# Reshaping a minibinder against a DUF427 protein

The starting design was a 67-residue minibinder, with two strands and two helices, modelled against a DUF427 domain-containing protein from Ferroplasma sp.

Target: MVHKIDYEKNGHHITVSPLKGRIKITLDGNTLAESTHALELKEDGYEKVYYIPLKDVKAEVIRSGTRTVCHYKGKASYYSMKLNDRIVKDAIWQYSDPSPEFTVLKDYVSFYTKNIDHVEISEE

Starting design: MNVRFMREPTGGLSVAYQGDEEMSEEEFERFLEVAIEFVRRNLDEESEEERELLEILERYLRELRAR

Predicted complex (target, then binder):
Amino acid sequence: MVHKIDYEKNGHHITVSPLKGRIKITLDGNTLAESTHALELKEDGYEKVYYIPLKDVKAEVIRSGTRTVCHYKGKASYYSMKLNDRIVKDAIWQYSDPSPEFTVLKDYVSFYTKNIDHVEISEE
Amino acid sequence: MNVRFMREPTGGLSVAYQGDEEMSEEEFERFLEVAIEFVRRNLDEESEEERELLEILERYLRELRAR
Repeated sequence: MVHKIDYEKNGHHITVSPLKGRIKITLDGNTLAESTHALELKEDGYEKVYYIPLKDVKAEVIRSGTRTVCHYKGKASYYSMKLNDRIVKDAIWQYSDPSPEFTVLKDYVSFYTKNIDHVEISEE
Repeated sequence: MNVRFMREPTGGLSVAYQGDEEMSEEEFERFLEVAIEFVRRNLDEESEEERELLEILERYLRELRAR
């Protein structure tokens, strides 16, 4: 298996690989994102995290003042979603200035699992 | 400006500030200063994650000020 990232340090073993096929993410019947170019991040003991190109996000987003700095992935920026007539605060994150080892993630975003109903993966 | 430690869903340790309005560059510099002080005050010397967090915060601050 070919990984774009294979990171091992301080007890963390993380891989990032292309997700084969099409991913579609929905909330309340709304398509938030759909892509054939997603990445899959895996760390032992944790649920998989899907990263989707920012350009493939279909949800209406609003930039947030929330910021985090992760000890190994770096600086993340956040977006809220405007969904119908409500705002879902800080539902999406992006490593906008990632650590060198995670540069591949720069143009990708991920969604908090509490803010998605369905992840559909199909081959095409 | 208040900051806190946060354990990410994927396991990583972060320092976080939750805000509503988009953060200006000056506000981000302030965030970095506050975060560095916060991490230093609460540093567990045996925690590699906390040492790495301090190191990366200091790097971001240096880069920002060099512009």

The binder's second strand paired with the target's Arg67, Val69 and His71 through backbone hydrogen bonds. The loop after it met the target around Arg63 and Gly65, while the helices covered the target's Val69, His71 and Lys75.

All structures and binding effects described here were predicted by computation, not measured in a laboratory. Each design was made from, and compared with, the best one so far, called the parent.

## The strands and the loop beside Arg63

The first design, S14M/Y17T, altered the second strand, where Ser14 grazed the target's Thr68 to Cys70 and Tyr17 paired with its Arg67. The modelled interface improved, and this became the parent. Met14 packed against the target's Thr68 and Cys70, while Thr17 kept the backbone pairing. Methionine's longer, nonpolar side chain may have filled space that serine left open, but neither substitution was tested alone.

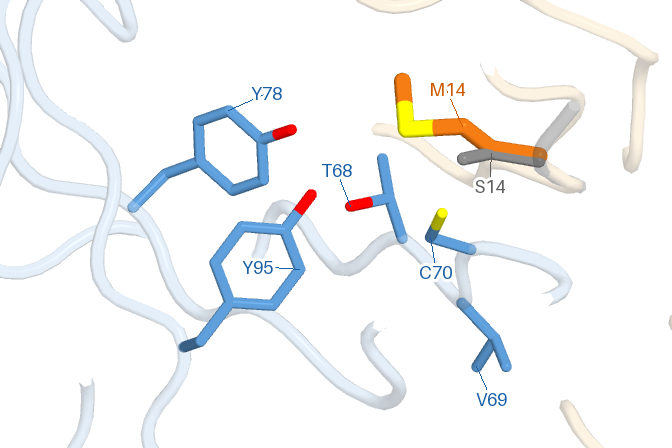
S14M, with the old side chain gray, the new one orange, and target residues including Thr68 and Cys70 blue. Throughout, dashed lines are the polar contacts of just the one model drawn; the discussion ignores those that don't recur across predictions.

M6E replaced a first-strand methionine that, in this parent, had no steady target contact. The modelled interface was essentially unchanged, and the parent stayed. Glu6 found no partner either, which probably explains the indifference.

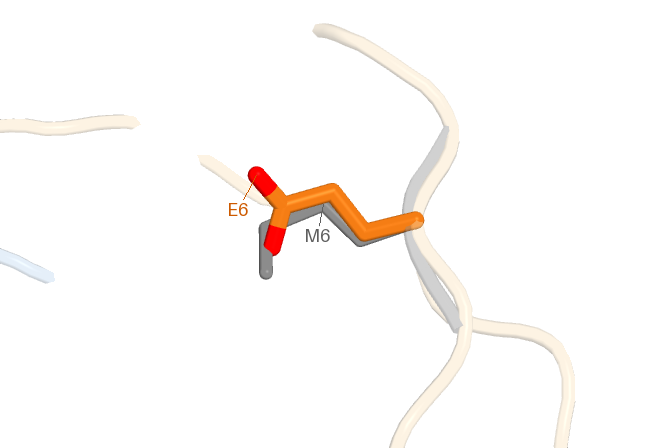
M6E, with no target residue near enough to draw.

E22D shortened a loop glutamate that formed a salt bridge with the target's Arg63. This improved the modelled interface and was carried forward. Asp22 bridged to both Arg63 and Arg67 of the target, although the binder's Asp20 lost its bridge to the target's Lys89. The shorter side chain seemed to place its charge where both arginines could share it.

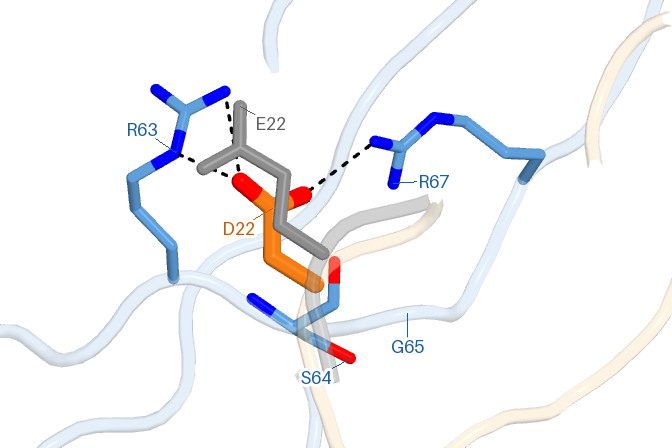
E22D beside the target's Arg63 and Arg67.

## Around His71 and the strand pairing

E52D/Y60F changed the second helix. Glu52 hydrogen-bonded to the target's His71, and Tyr60 both packed into the surface and hydrogen-bonded to the backbone of the target's Lys75 and Asp97. The modelled interface deteriorated sharply. Asp52 switched to the target's Asn10, while Phe60 kept the packing but, lacking a hydroxyl, lost the hydrogen bonds. Either change could have been responsible.

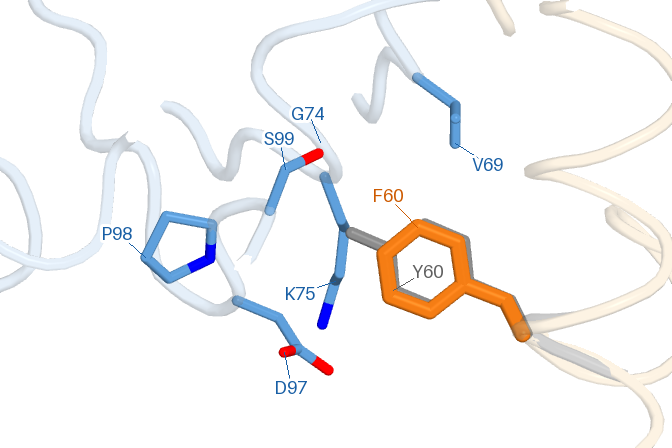
Y60F near the target's Val69, Lys75 and Asp97.

Leu13, whose backbone paired with the target's His71, was changed in L13I. The result was a deterioration of the modelled interface. Ile13 kept the pairing and added packing on that histidine, but the binder's Glu8 lost a hydrogen bond to the target's Tyr72. Branching close to the backbone may have shifted the neighboring loop.

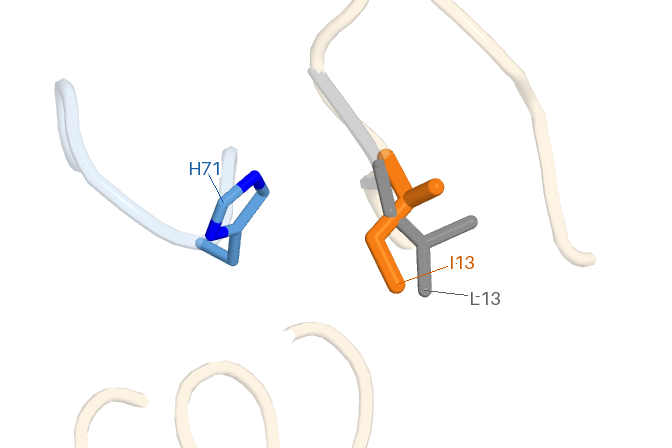
L13I next to the target's His71.

E21D shortened a loop residue bonded to the target's Gly65 through its backbone. The modelled interface held level, so the parent stayed. Asp21 made the same bond, suggesting that side-chain length mattered little here.

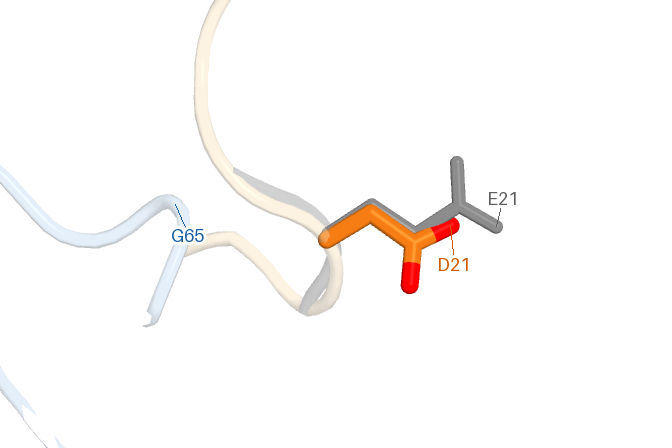
E21D beside the target's Gly65.

E49Y put an aromatic ring in the second helix, where Glu49 rested against the target's His71. The modelled interface deteriorated. Tyr49 packed on the target's His12 and His71 and hydrogen-bonded to the former, yet the bond between binder Glu8 and target Tyr72 disappeared. A local gain may have come at the expense of the fit elsewhere.

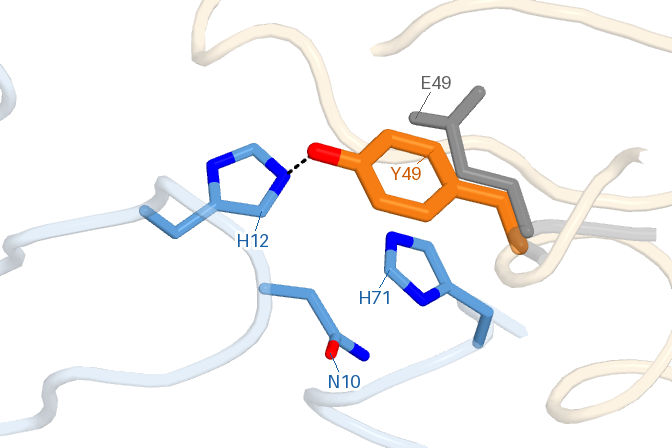
E49Y by the target's His12 and His71.

Next door, E48F replaced a glutamate that only brushed the target's Asn10. It made no real difference to the modelled interface and was not kept. Phe48 packed on that asparagine, but a ring against a polar residue at the rim probably offered little.

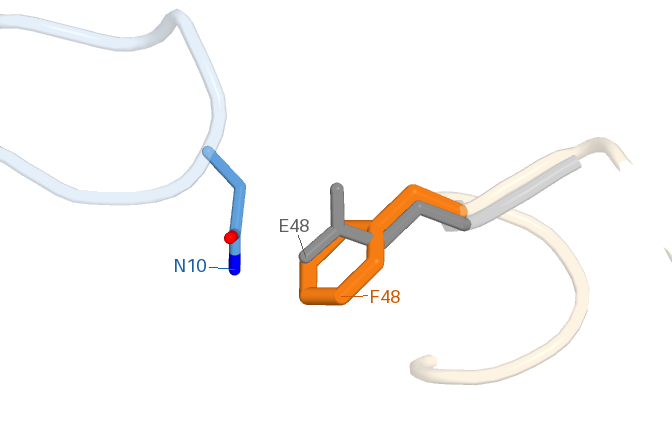
E48F near the target's Asn10.

## The turn between the strands, and the helices

P9E replaced the loop proline that packed on the target's Trp93. With it the modelled interface improved, giving a new parent. Glu9 lay against the target's Trp93 and Tyr112, and the binder's Thr10 gained packing on the target's Glu43. Removing proline's backbone constraint may have let the turn settle better.

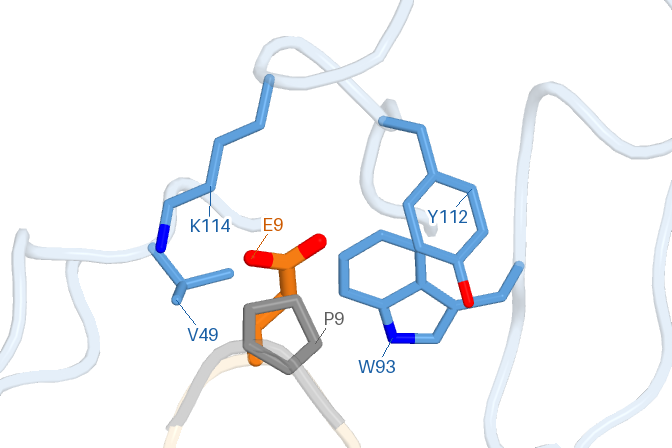
P9E among the target's Trp93, Tyr112 and Lys114.

G12R/A16V enlarged two small strand residues: Gly12 skimmed the target's His71 and Tyr72, and Ala16 its Arg67 and Thr68. A large deterioration of the modelled interface followed. Arg12 formed a salt bridge with the target's Glu43 but sat close to its like-charged Lys73, while Val16 packed on its Thr68. The binder's Glu8 and Thr10 both lost hydrogen bonds to the target's Tyr72. Crowding and repulsion at position 12 were plausible causes, though Val16 could not be excluded.

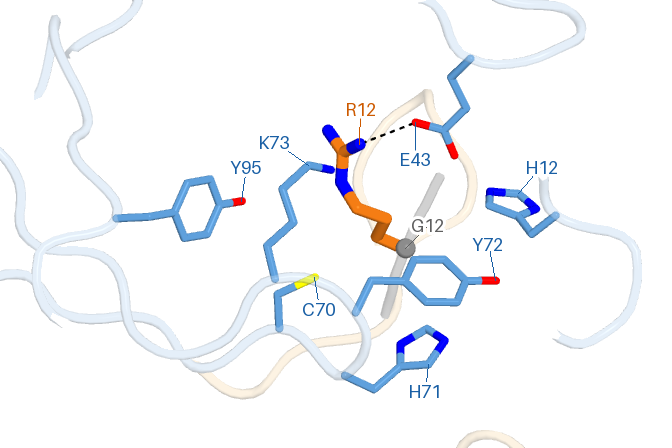
G12R near the target's Glu43, Tyr72 and Lys73.

L53H targeted the second-helix leucine that packed on the target's Val69 and His71. The modelled interface deteriorated severely. His53 could not be placed with confidence, so any explanation is tentative, but a polar ring would be expected to suit this nonpolar contact poorly.

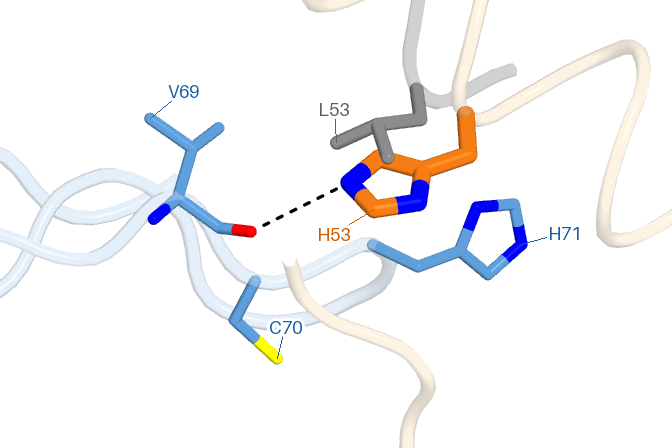
L53H by the target's Val69 and His71.

T10Y/E52W introduced two large rings. Thr10 hydrogen-bonded to the target's Glu43 and Tyr72, and Glu52 to its His71. Here the modelled interface deteriorated markedly. Tyr10 packed on the target's Val49 and Trp52 on its Lys9, Asn10 and His71, but those hydrogen bonds vanished. The turn may have lacked room for tyrosine, although the two effects were not separated.

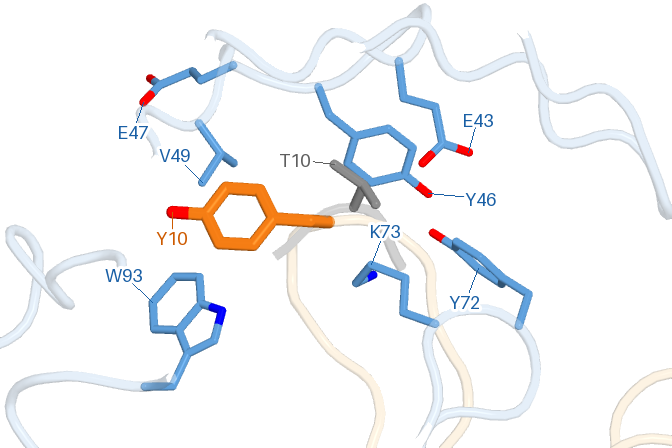
T10Y among the target's Glu43, Tyr46, Val49 and Tyr72.

F28I/E52L changed both helices, where Phe28 packed on the target's Lys75 and Glu52 bonded to its His71. The modelled interface stayed about the same, and the parent was retained. Ile28 made only glancing contact, while Leu52 packed on the target's Asn10 and His71. Either both changes were tolerated or they offset each other, so Glu52's hydrogen bond did not appear indispensable.

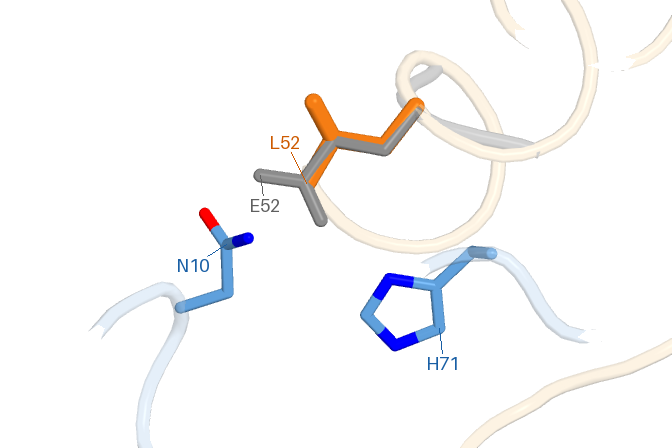
E52L beside the target's Asn10 and His71.

## Contacts along the Arg63 to Tyr72 stretch

D22R reversed the charge of the aspartate bridging the target's Arg63 and Arg67. The modelled interface deteriorated. Arg22 lost both salt bridges and merely grazed the target's Gly65, consistent with a positive patch that favors an acid.

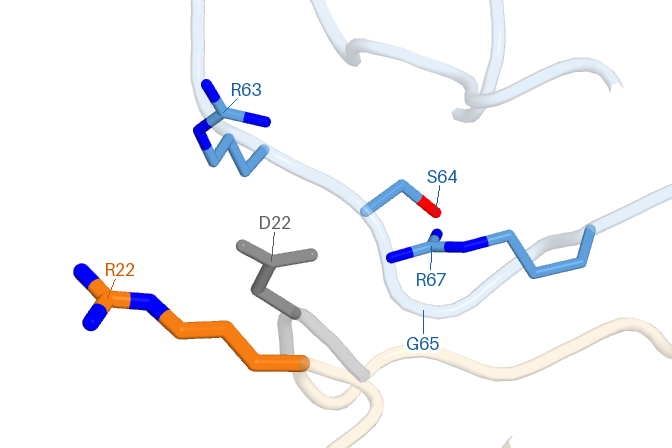
D22R near the target's Arg63, Gly65 and Arg67.

D22E/F31Y lengthened that same aspartate and added a hydroxyl to Phe31, which packed on the target's Arg67 from the first helix. The modelled interface suffered a steep deterioration. Glu22 bridged only to the target's Arg63, and Tyr31 packed on its Arg67 and Val69. Losing a bridge fitted the earlier preference for aspartate, but the hydroxyl may also have contributed.

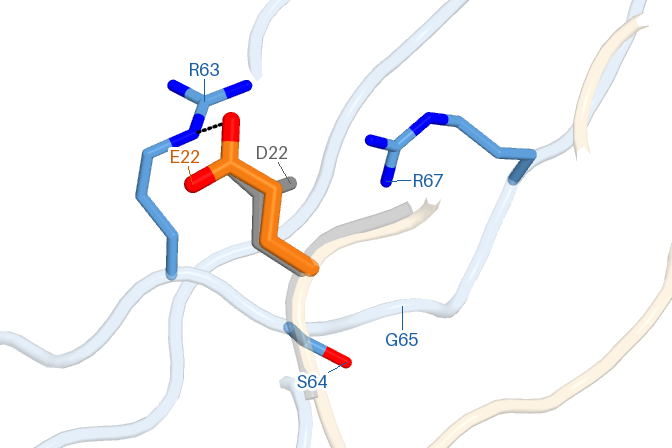
D22E facing the target's Arg63 and Arg67.

E49D shortened the helix glutamate lying against the target's His71. This led the modelled interface to deteriorate. Asp49 kept the contact, but binder Glu8 lost its bond to target Tyr72, as it had with Tyr49. Glutamate seemed preferred over both, though the local contacts did not reveal why.

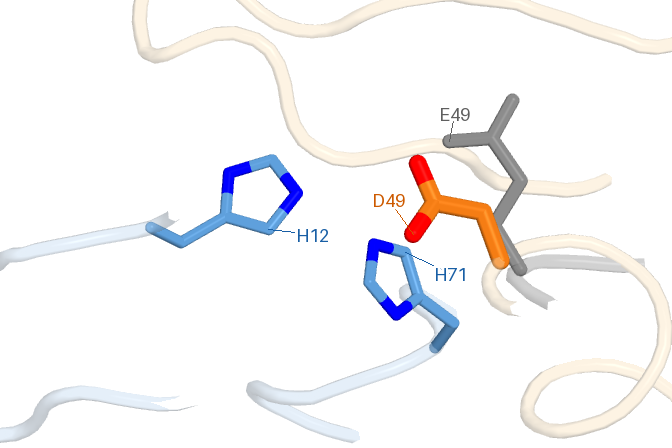
E49D near the target's His12 and His71.

E9P/T10S restored proline where Glu9 touched the target's Trp93 and Tyr112, and trimmed Thr10, which contacted its Glu43, Tyr46 and Tyr72. The modelled interface deteriorated. Pro9 touched both aromatic residues too, so that packing was not unique to glutamate. Ser10 traded threonine's contacts for a hydrogen bond to the target's Lys73. Proline's stiffness, the missing methyl group or both may have unsettled the turn.

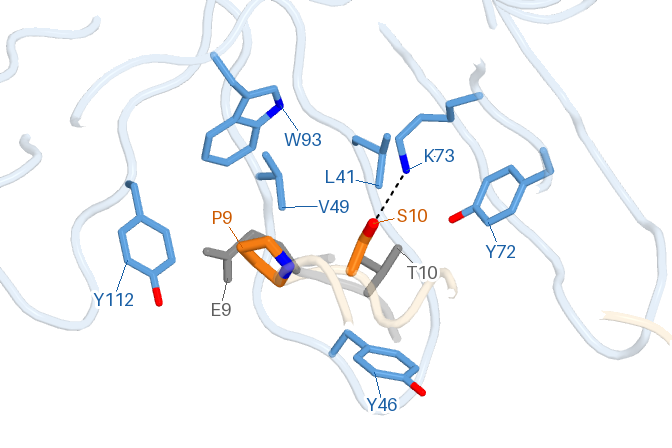
E9P/T10S near the target's Tyr46, Tyr72, Lys73 and Trp93.

G19F added a side chain to a loop glycine whose backbone bonded to the target's Ser64, Gly65, Thr66 and Lys89. In the model, the interface deteriorated. Phe19 packed on the target's Gly65 and kept only the bond to that residue. The network probably required a backbone shape that glycine adopts more easily.

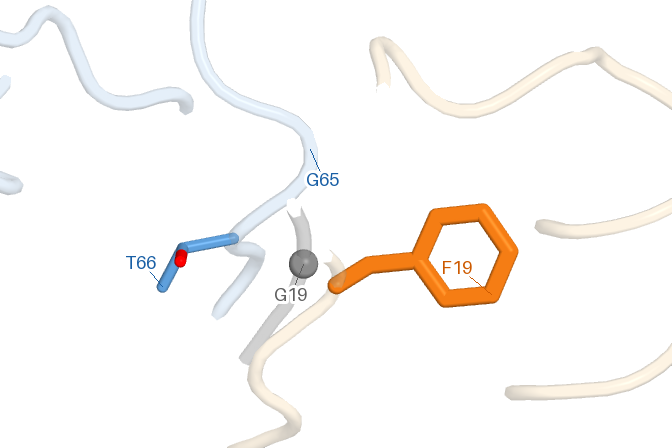
G19F beside the target's Gly65 and Thr66.

M14L/D20E changed Met14, packed on the target's Thr68 and Cys70, and Asp20, backbone-bonded to its Gly65. The pair caused the modelled interface to deteriorate. Both positions kept their contacts, and Leu14 added the target's Val69, but the binder's Glu9 lost the target's Trp93. Branched leucine may have fitted less well than flexible methionine, though Glu20 could share the blame.

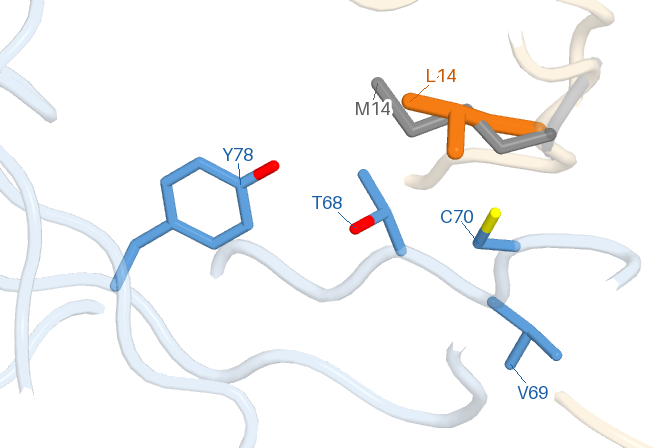
M14L against the target's Thr68, Val69 and Cys70.

## What this target wants

The best design carried P9E/S14M/Y17T/E22D. Its modelled interface was confidently predicted and greatly improved over the start.

Final design: MNVRFMREETGGLMVATQGDEDMSEEEFERFLEVAIEFVRRNLDEESEEERELLEILERYLRELRAR

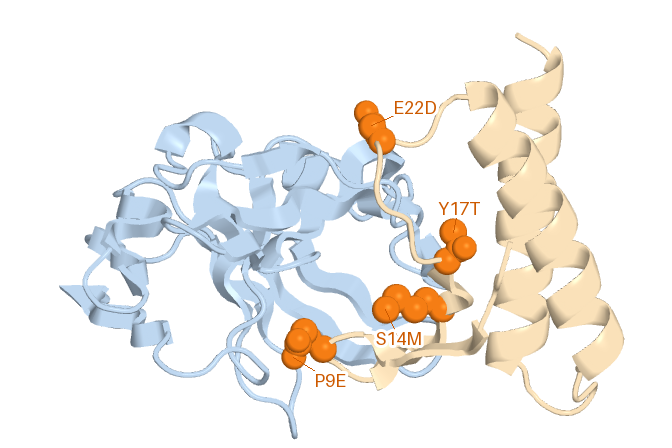
The final complex, with the target pale blue, the binder pale orange and the side chains that differ from the start as orange spheres.

The predictions favored a binder built on backbone pairing from positions 13, 15 and 17 to the target's His71, Val69 and Arg67. Along that strand they favored Leu13 and, as a pair, Met14 and Thr17. In the following loop, they preferred Gly19 for its backbone bonds and a short acid, Asp22, for the target's two arginines.

In the turn, glutamate was preferred to proline at binder position 9, and the best design kept a small polar Thr10 and Gly12. On the second helix, the predictions favored Glu49 and a nonpolar Leu53. Tyr60, which combined packing with hydrogen bonds, also looked worth keeping, though it was never changed alone. Binder positions 6, 21 and 48 tolerated the substitutions tried.

The predictions argued against positive charge at position 22, bulk at 19, a polar ring at 53 and, less certainly, large side chains at 10 and 12. Above all, they disfavored extra local contact that came at the cost of hydrogen bonds elsewhere, particularly those to the target's Tyr72.